# Antibody Fv replacements against a bacterial transcriptional regulator

The target was a bacterial transcriptional regulator, or possibly one domain of it. Its modelled binding site combined a charge-rich helical surface with neighbouring loops and strand residues.

Target sequence: MPEITRFYGIVIKMYFGDHLPPHFHAIYGEYVGMFNINTLEMIEGDLPKRAREMIIEWASKYQNELLDIWESQKFIRLPGLE

Starting antibody Fv: VH: EVQLVESGGGLVQPGGSLRLSCAASGFNFDKYAINWVRQAPGKGLEWVSWILALINLTYYADSVKGRFTISRDNAKNSLSLQMNSLRDEDTAVYYCAREFYTRKGNGLDVWGQGTTVTVSS VL: DIQMTQSPSSVSASVGDRVTITCRASQGIYNTLAWYQQKPGKAPKFLIYAYDTLASGVPSRFSGSGSGTDFTLTISSLQPEDFATYYCLQHTRGLVTFGGGTKVEIK

Predicted complex (target, then binder):
Amino acid sequence: MPEITRFYGIVIKMYFGDHLPPHFHAIYGEYVGMFNINTLEMIEGDLPKRAREMIIEWASKYQNELLDIWESQKFIRLPGLE
Amino acid sequence: EVQLVESGGGLVQPGGSLRLSCAASGFNFDKYAINWVRQAPGKGLEWVSWILALINLTYYADSVKGRFTISRDNAKNSLSLQMNSLRDEDTAVYYCAREFYTRKGNGLDVWGQGTTVTVSS
Amino acid sequence: DIQMTQSPSSVSASVGDRVTITCRASQGIYNTLAWYQQKPGKAPKFLIYAYDTLASGVPSRFSGSGSGTDFTLTISSLQPEDFATYYCLQHTRGLVTFGGGTKVEIK
């Protein structure tokens, strides 16, 4: 499962060839969440509120790139949240 | 009981302003994105805007961008739509609608009854 | 921007008829399609999401199918309460688009 980016202790990863809808995983220490790329909502898992806020902020900036990665199945690293 | 109730509709002249409200009850409001959807008389449904539950991230249809502002107050379980520079084509019934999410997908599962905005000169 | 083309715009049918409504997206929508029913003067009612999954409480005579850009709502045996306007909806890239609607009328 390739790492797409990391920031503030959060690691973003994607599964290639997975089922719809398009999603990514965010890992923060022992916490893991799964996010829908199109709606930006967490659809499974548990993450601290501040981590969720940073993940959603980051994903909103790179939503198009995340969908392109999903569609192409080609690993591309993205900038983190600054 | 899960409910959304719109208010604030009325008659307004072109170029005027109006603020709609949507009151939520019976569910954890701060966990859901909420949408505004409108329907002009005799026409189909048109999405207007939505706002994300956790942060102040907003999306707008091109037809209203720059004129309408969606906002939410999670402490009051309320959603607002500030409408400025109103035009005749903004005449519609305005609905608020809750977006639910699952691993399989999403949809607008709970709708209010609507509030009517009439823009006439 | 994704356009949703819904057809037919209207259909005249009798109770007991099989009714098929189609929705075509201008590009792939990841099977995120939803269907809604609306009666005059009422808010839309949620029917189907994820193109083929029935919402809670929706009768089994309703079904969804399709893939990619082409999707279908089927009512297997039309009932009196099914005379309404039907809309498809997609939500991708943060933007929501409805189809133009299909009015199902009594013959």
């Amino acid at each position: 499962m390739p790492e797409i980016t990391r920031f503030y202790g959060i690691v973003i990863k994607m599964y290639f060839g997975d089922h719809l809808p398009p999603h990514f995983h965010a890992i923060y220490g022992e916490y893991v969440g799964m996010f829908n790329i199109n709606t930006l909502e967490m659809i499974e898992g548990d993450l601290p509120k501040r981590a969720r806020e940073m993940i959603i902020e980051w994903a909103s900036k790179y939503q198009n790139e995340l969908l392109d990665i999903w569609e192409s199945q080609k690993f591309i690293r993205l900038p983190g949240l600054e | 009981e899960v409910q959304l109730v719109e208010s604030g509709g009325g008659l307004v002249q072109p170029g005027g302003s109006l603020r709609l409200s949507c009151a939520a009850s019976g569910f954890n409001f701060d966990k859901y994105a909420i949408n505004w959807v409108r329907q002009a008389p005799g026409k189909g449904l048109e999405w207007v805007s939505w706002i994300l539950a956790l942060i102040n991230l907003t999306y707008y249809a091109d037809s209203v961008k720059g004129r309408f502002t969606i906002s939410r107050d999670n402490a009051k379980n309320s959603l607002s739509l500030q409408m400025n520079s109103l035009r005749d084509e903004d005449t519609a019934v305005y609905y608020c609608a809750r977006e639910f999410y699952t691993r399989k997908g999403n949809g607008l599962d709970v709708w209010g009854q609507g509030t009517t905005v009439t823009v006439s000169s | 921007d994704i356009q949703m083309t819904q057809s037919p715009s209207s259909v005249s049918a009798s109770v007991g008829d099989r009714v098929t409504i189609t929705c075509r997206a201008s590009q792939g929508i990841y099977n995120t399609l939803a269907w809604y029913q609306q009666k005059p003067g009422k808010a839309p009612k949620f029917l189907i999401y994820a193109y083929d999954t029935l919402a809670s409480g929706v009768p089994s005579r309703f079904s969804g199918s399709g893939s990619g850009t082409d999707f279908t709502l089927t009512i297997s045996s039309l009932q009196p309460e099914d005379f309404a306007t039907y809309y498809c909806l997609q939500h991708t890239r943060g933007l929501v688009t409805f189809g133009g609607g299909t009015k199902v009328e009594i013959k």

The site included the N38–E44 loop and the helical surface from K49 to E71. Binder residues are labelled heavy or light and numbered sequentially along each chain; unlabelled residues belong to the target. All structures and outcomes were computed, and none was measured. Each round was compared with the working design, the best up to that point.

## Round 1: heavy R103→Y

Heavy R103 in CDR-H3 lay against M34 and formed a salt bridge with E44. With tyrosine there, predicted affinity was maintained, and arginine was kept. The ring touched M34 and E44 and hydrogen-bonded to H19, which may have offset the lost charge pairing.

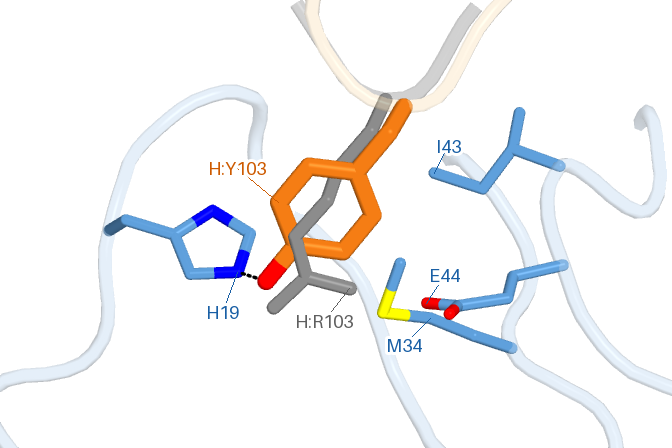
Heavy R103→Y near H19, M34 and E44, with the old side chain gray, the new one orange and target residues blue. In every panel, a dashed line is a polar contact in that particular model; some don't hold up in repeat predictions, and the text doesn't count them.

## Round 2: heavy Y101→T

Heavy Y101 in CDR-H3 rested on E41 and I43. The threonine mutant looked like an improvement in predicted binding and became the working design. Threonine retained those contacts, reached N36 and hydrogen-bonded to T39, which heavy N106 now also touched. A short hydroxyl side chain probably fitted this partly polar surface more closely than a bulky ring.

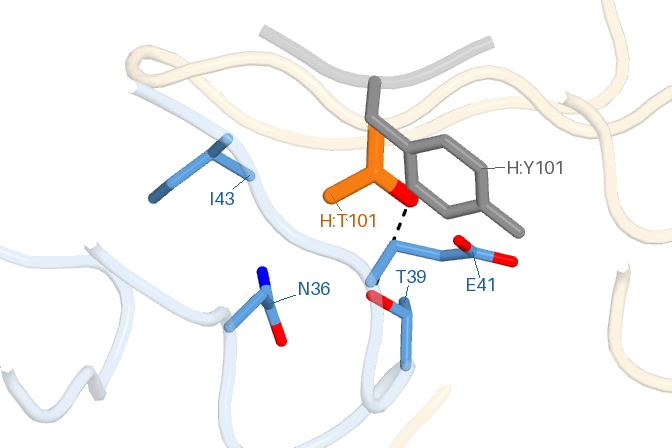
Heavy Y101→T with N36, T39, E41 and I43.

## Round 3: heavy T101→R

Arginine replaced the new heavy T101, which contacted N36, T39, E41 and I43. The predicted effect was weaker binding, so threonine stayed. Arginine formed a salt bridge with E41 but lost the other partners, while heavy Y59 reached L40. The charge pair apparently could not make up for threonine's close fit and hydrogen bond.

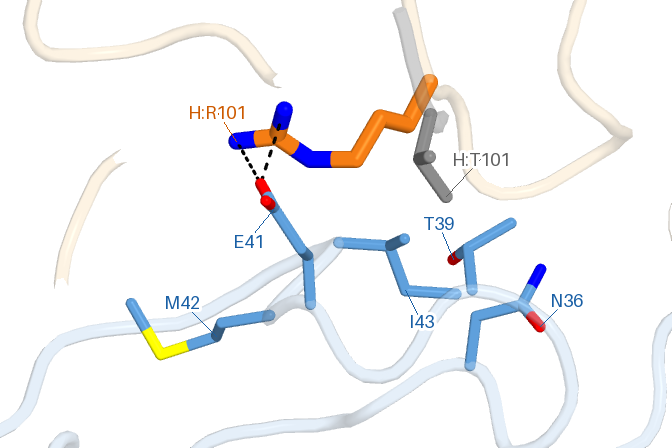
Heavy T101→R among N36, T39, E41 and I43.

## Round 4: heavy R103→K

Heavy R103 still touched M34 and paired with E44. Given lysine instead, the binder was expected to bind no differently, and the working design stood. Lysine preserved the salt bridge and traded M34 for I43. Together with the tyrosine result, this suggested a position tolerant of various large side chains.

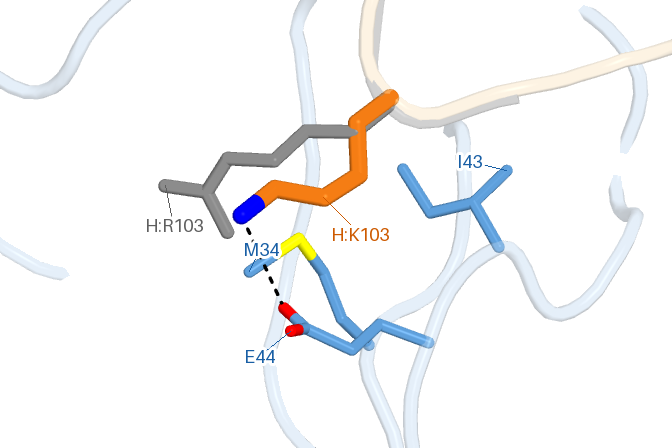
Heavy R103→K beside M34, I43 and E44.

## Round 5: heavy T102→M / light R93→L

Heavy T102 in CDR-H3 only grazed I43. Light R93 in CDR-L3 made a backbone hydrogen bond to N38, hydrogen-bonded to N64, lay along L67 and paired with E71. With both replacements, predicted affinity worsened greatly, and neither was kept. The binder adopted a different pose, with heavy M102 making a backbone hydrogen bond to Q73 and light L93 touching P2. Loss of arginine's polar network was a plausible cause, although the replacements were not separated.

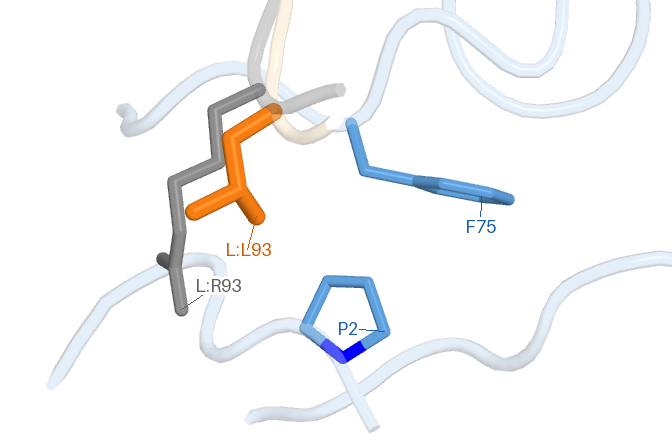
Light R93→L near P2 and F75, with the old binder laid onto the new pose.

## Round 6: light T32→S

Light T32 in CDR-L1 made marginal contact with N38. The serine mutant looked equivalent in predicted binding and was not adopted. Serine merely brushed P21, so threonine's methyl group probably contributed little.

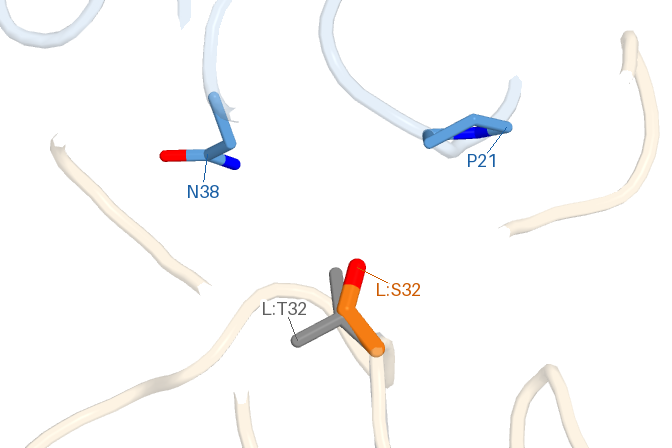
Light T32→S with P21 and N38.

## Round 7: light Y30→A

Light Y30 in CDR-L1 sat against P22, L67 and E71, hydrogen-bonding to the glutamate. The modelled effect of alanine was weaker binding, and tyrosine remained. Alanine reached only P22, and light N31 lost L20. A new salt bridge from light R93 to D68 apparently did not compensate for the missing ring and hydroxyl.

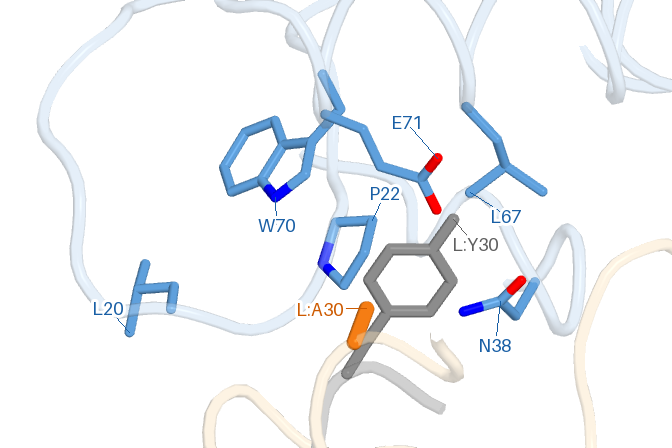
Light Y30→A near L20, P22, L67 and E71.

## Round 8: heavy G105→Y

Heavy G105 in CDR-H3 lay just within reach of P21. Given tyrosine there, the binder was expected to bind far worse, so glycine was retained. The variant could not be placed reliably on the target. The ring may have lacked room, or the loop may have needed a backbone shape that glycine adopts more easily.

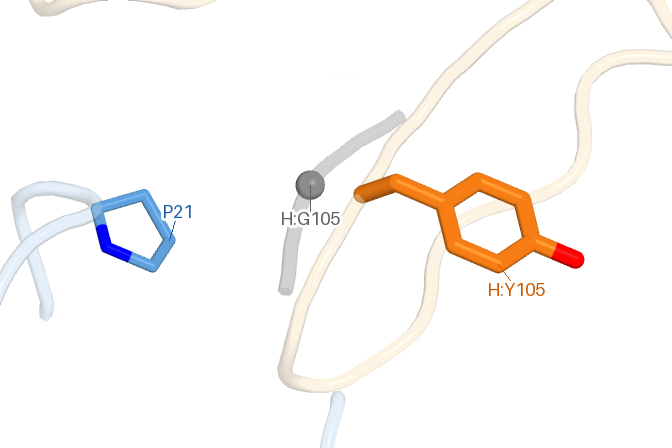
Heavy G105→Y beside P21.

## Round 9: light Y30→M / light R93→N

Light Y30 and light R93 both engaged L67 and E71, the former also touching P22 and the latter N38 and N64. With methionine and asparagine, predicted affinity fell sharply, and the pair was discarded. No dependable binding arrangement emerged. Removing the hydrogen bond and salt bridge to E71 together may have cost the light chain its anchor.

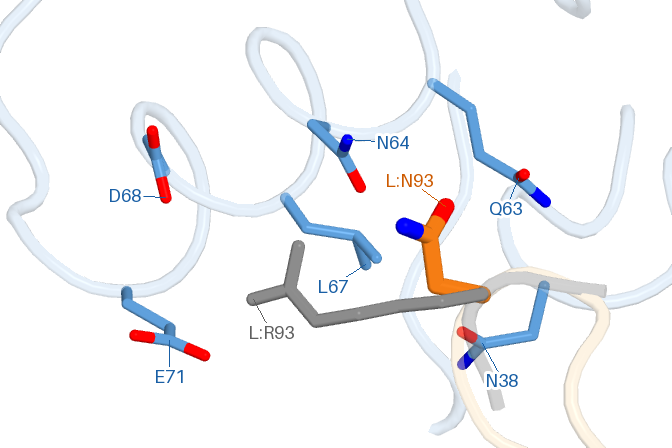
Light R93→N near N38, N64, L67 and E71, with the variant laid onto the earlier design's pose.

## Round 10: heavy Y32→F

Heavy Y32 in CDR-H1 skimmed E41. The phenylalanine mutant looked neutral in the prediction, and tyrosine stayed. Contact with E41 remained marginal, suggesting that the hydroxyl was dispensable.

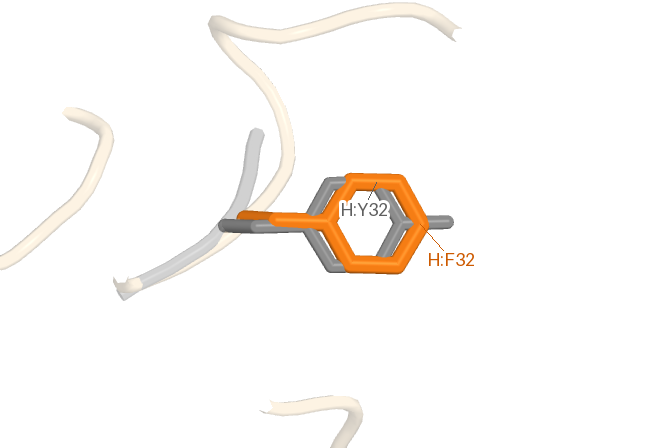
Heavy Y32→F, with no target residue close enough to be drawn.

## Round 11: heavy L52→V

Heavy L52 in CDR-H2 leaned on E41. The predicted effect of valine was stronger binding, and it entered the working design. Valine met the nonpolar I56 instead, heavy A33 gained contact and a backbone hydrogen bond with E41, and heavy W50 reached T39. Heavy L57 lost S60, and light G94 lost its backbone bond with N38. The shorter side chain probably let the heavy chain settle closer to the target loop.

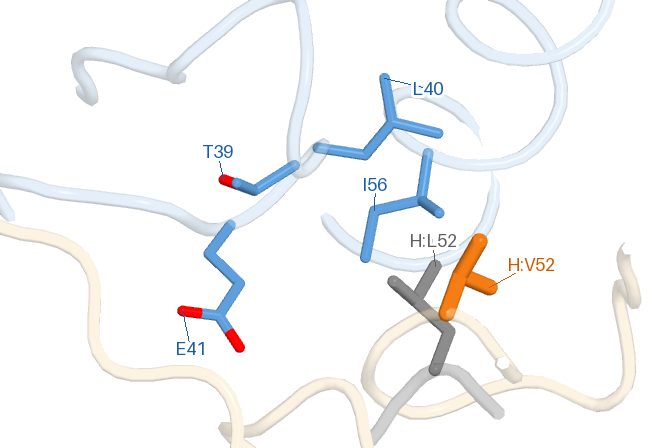
Heavy L52→V with T39, L40, E41 and I56.

## Round 12: heavy Y32→V / heavy A53→V

Heavy Y32 grazed E41, while heavy A53 in CDR-H2 lightly touched E41 and I56. The double valine mutant looked like a step backward in predicted binding and was dropped. Both positions stayed peripheral, but heavy A33 no longer rested against E41, heavy V52 lost I56 and heavy I55 lost E53. Either replacement could have disturbed the loops supporting those contacts.

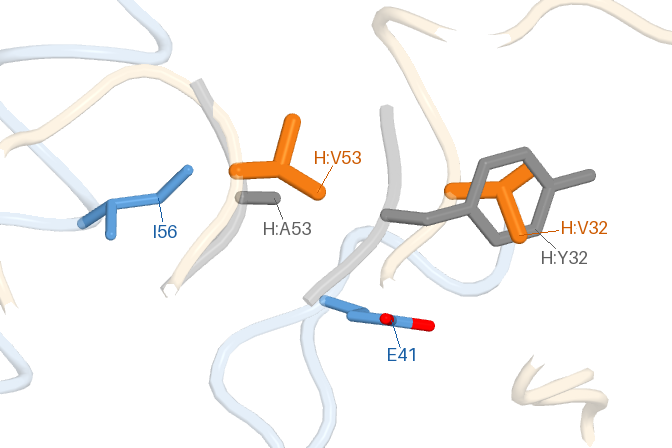
Heavy Y32→V / heavy A53→V near E41 and I56.

## Round 13: heavy Y32→A / light N31→G

Heavy Y32 bordered E41, and light N31 in CDR-L1 contacted L20. Given alanine and glycine, the binder was expected to bind much worse, and neither was carried forward. Alanine still brushed E41, but glycine made no stable contact. Heavy R103 gained close contact with E44, whereas heavy A33 lost it with E41 and heavy L57 with E57. The backbone bond from heavy T101 to E41 also disappeared. The truncations may have loosened neighbouring loops, though their separate shares were unresolved.

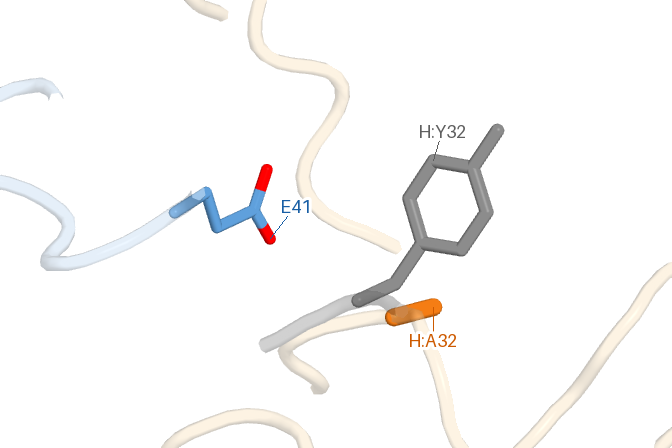
Heavy Y32→A beside E41.

## Round 14: heavy F100→H / heavy T102→I

In CDR-H3, heavy F100 and heavy T102 scarcely reached E41 and I43, respectively. With histidine and isoleucine, predicted affinity improved, and both joined the working design. Their own contacts stayed marginal and did not explain the gain. Elsewhere, heavy Y59 hydrogen-bonded to S60, heavy R103 settled against L20 and E44, and light Y30 left L20, suggesting an indirect effect of one or both replacements.

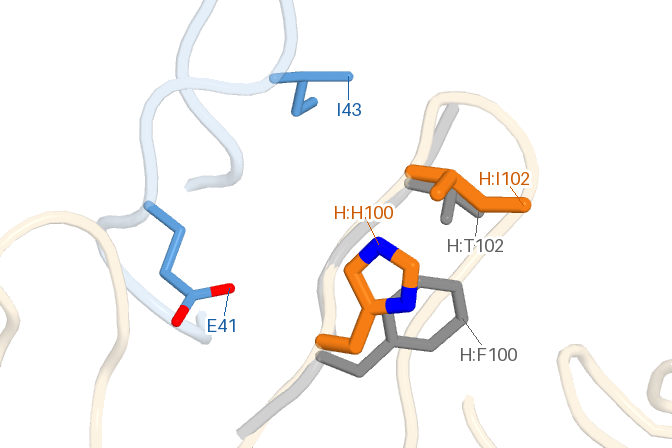
Heavy F100→H / heavy T102→I with E41 and I43.

## Round 15: light G94→S

Light G94 in CDR-L3 made a backbone hydrogen bond to Q63. The computed effect of serine was weaker binding, so glycine stayed. Serine bonded to Q63 and, backbone to backbone, to N38, while heavy V52 reached L40. However, heavy I55 lost E57, heavy Y59 lost S60 and heavy E99 lost T39. The local gain may have shifted the heavy chain out of position.

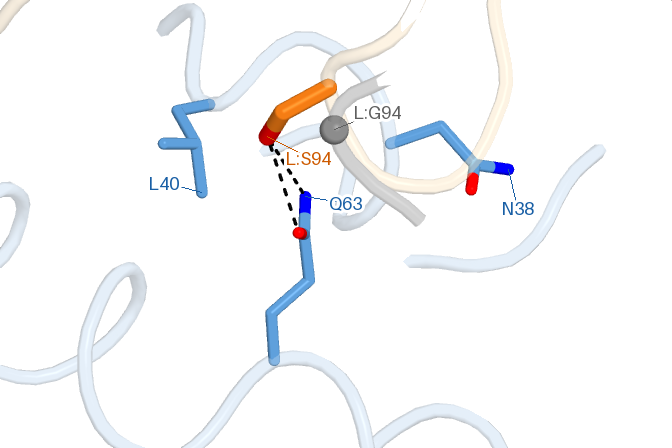
Light G94→S near N38, L40 and Q63.

## Round 16: heavy L54→N

Heavy L54 in CDR-H2 nestled among K49, R52, E53 and I56. Given asparagine, the binder was expected to bind far worse, and leucine was kept. Asparagine lost K49 and only skimmed the others. Despite its charges, this patch probably offered a nonpolar surface, formed by I56 and the carbon stems of its neighbours, that suited an amide poorly.

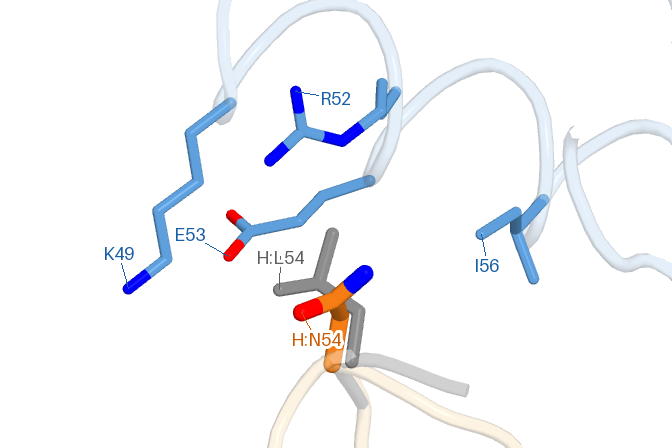
Heavy L54→N with K49, R52, E53 and I56.

## The final design

The best design carried heavy L52→V / heavy F100→H / heavy Y101→T / heavy T102→I. It was predicted to bind far better than the start, with a confidently modelled interface.

Final sequence: VH: EVQLVESGGGLVQPGGSLRLSCAASGFNFDKYAINWVRQAPGKGLEWVSWIVALINLTYYADSVKGRFTISRDNAKNSLSLQMNSLRDEDTAVYYCAREHTIRKGNGLDVWGQGTTVTVSS VL: DIQMTQSPSSVSASVGDRVTITCRASQGIYNTLAWYQQKPGKAPKFLIYAYDTLASGVPSRFSGSGSGTDFTLTISSLQPEDFATYYCLQHTRGLVTFGGGTKVEIK

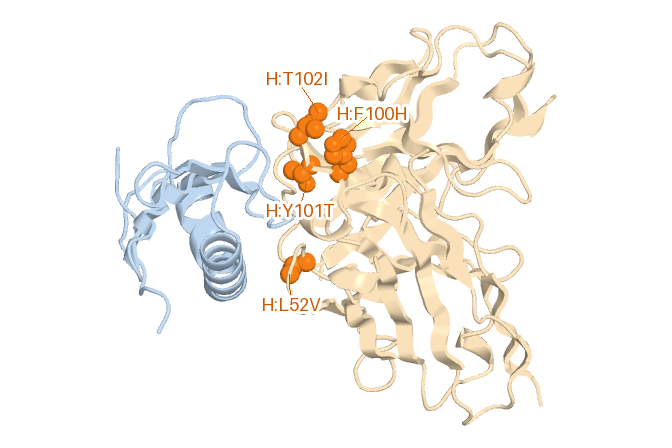
The final complex, with the target pale blue, the binder pale orange and side chains that differ from the start as orange spheres.

## What the predictions favored

At the T39–I43 stretch of the loop, the predictions favored compact side chains: a hydrogen-bonding threonine at heavy 101 over tyrosine or arginine, and valine over leucine at heavy 52, which turned toward I56. Heavy H100 and heavy I102 were favored as a pair. Heavy 103, beside E44, accepted arginine, lysine or tyrosine.

On the helices, the predictions favored a nonpolar leucine at heavy 54 and a hydrogen-bonding aromatic ring at light 30. Arginine at light 93 appeared to suit D68 and E71, although it was replaced only in combinations.

They disfavored an amide at heavy 54, truncation of light Y30, and the side chains tried in place of heavy G105 and light G94. Combinations that removed the ring at heavy 32 also fared poorly, so sparse contact with the target did not mark a position as safe to change.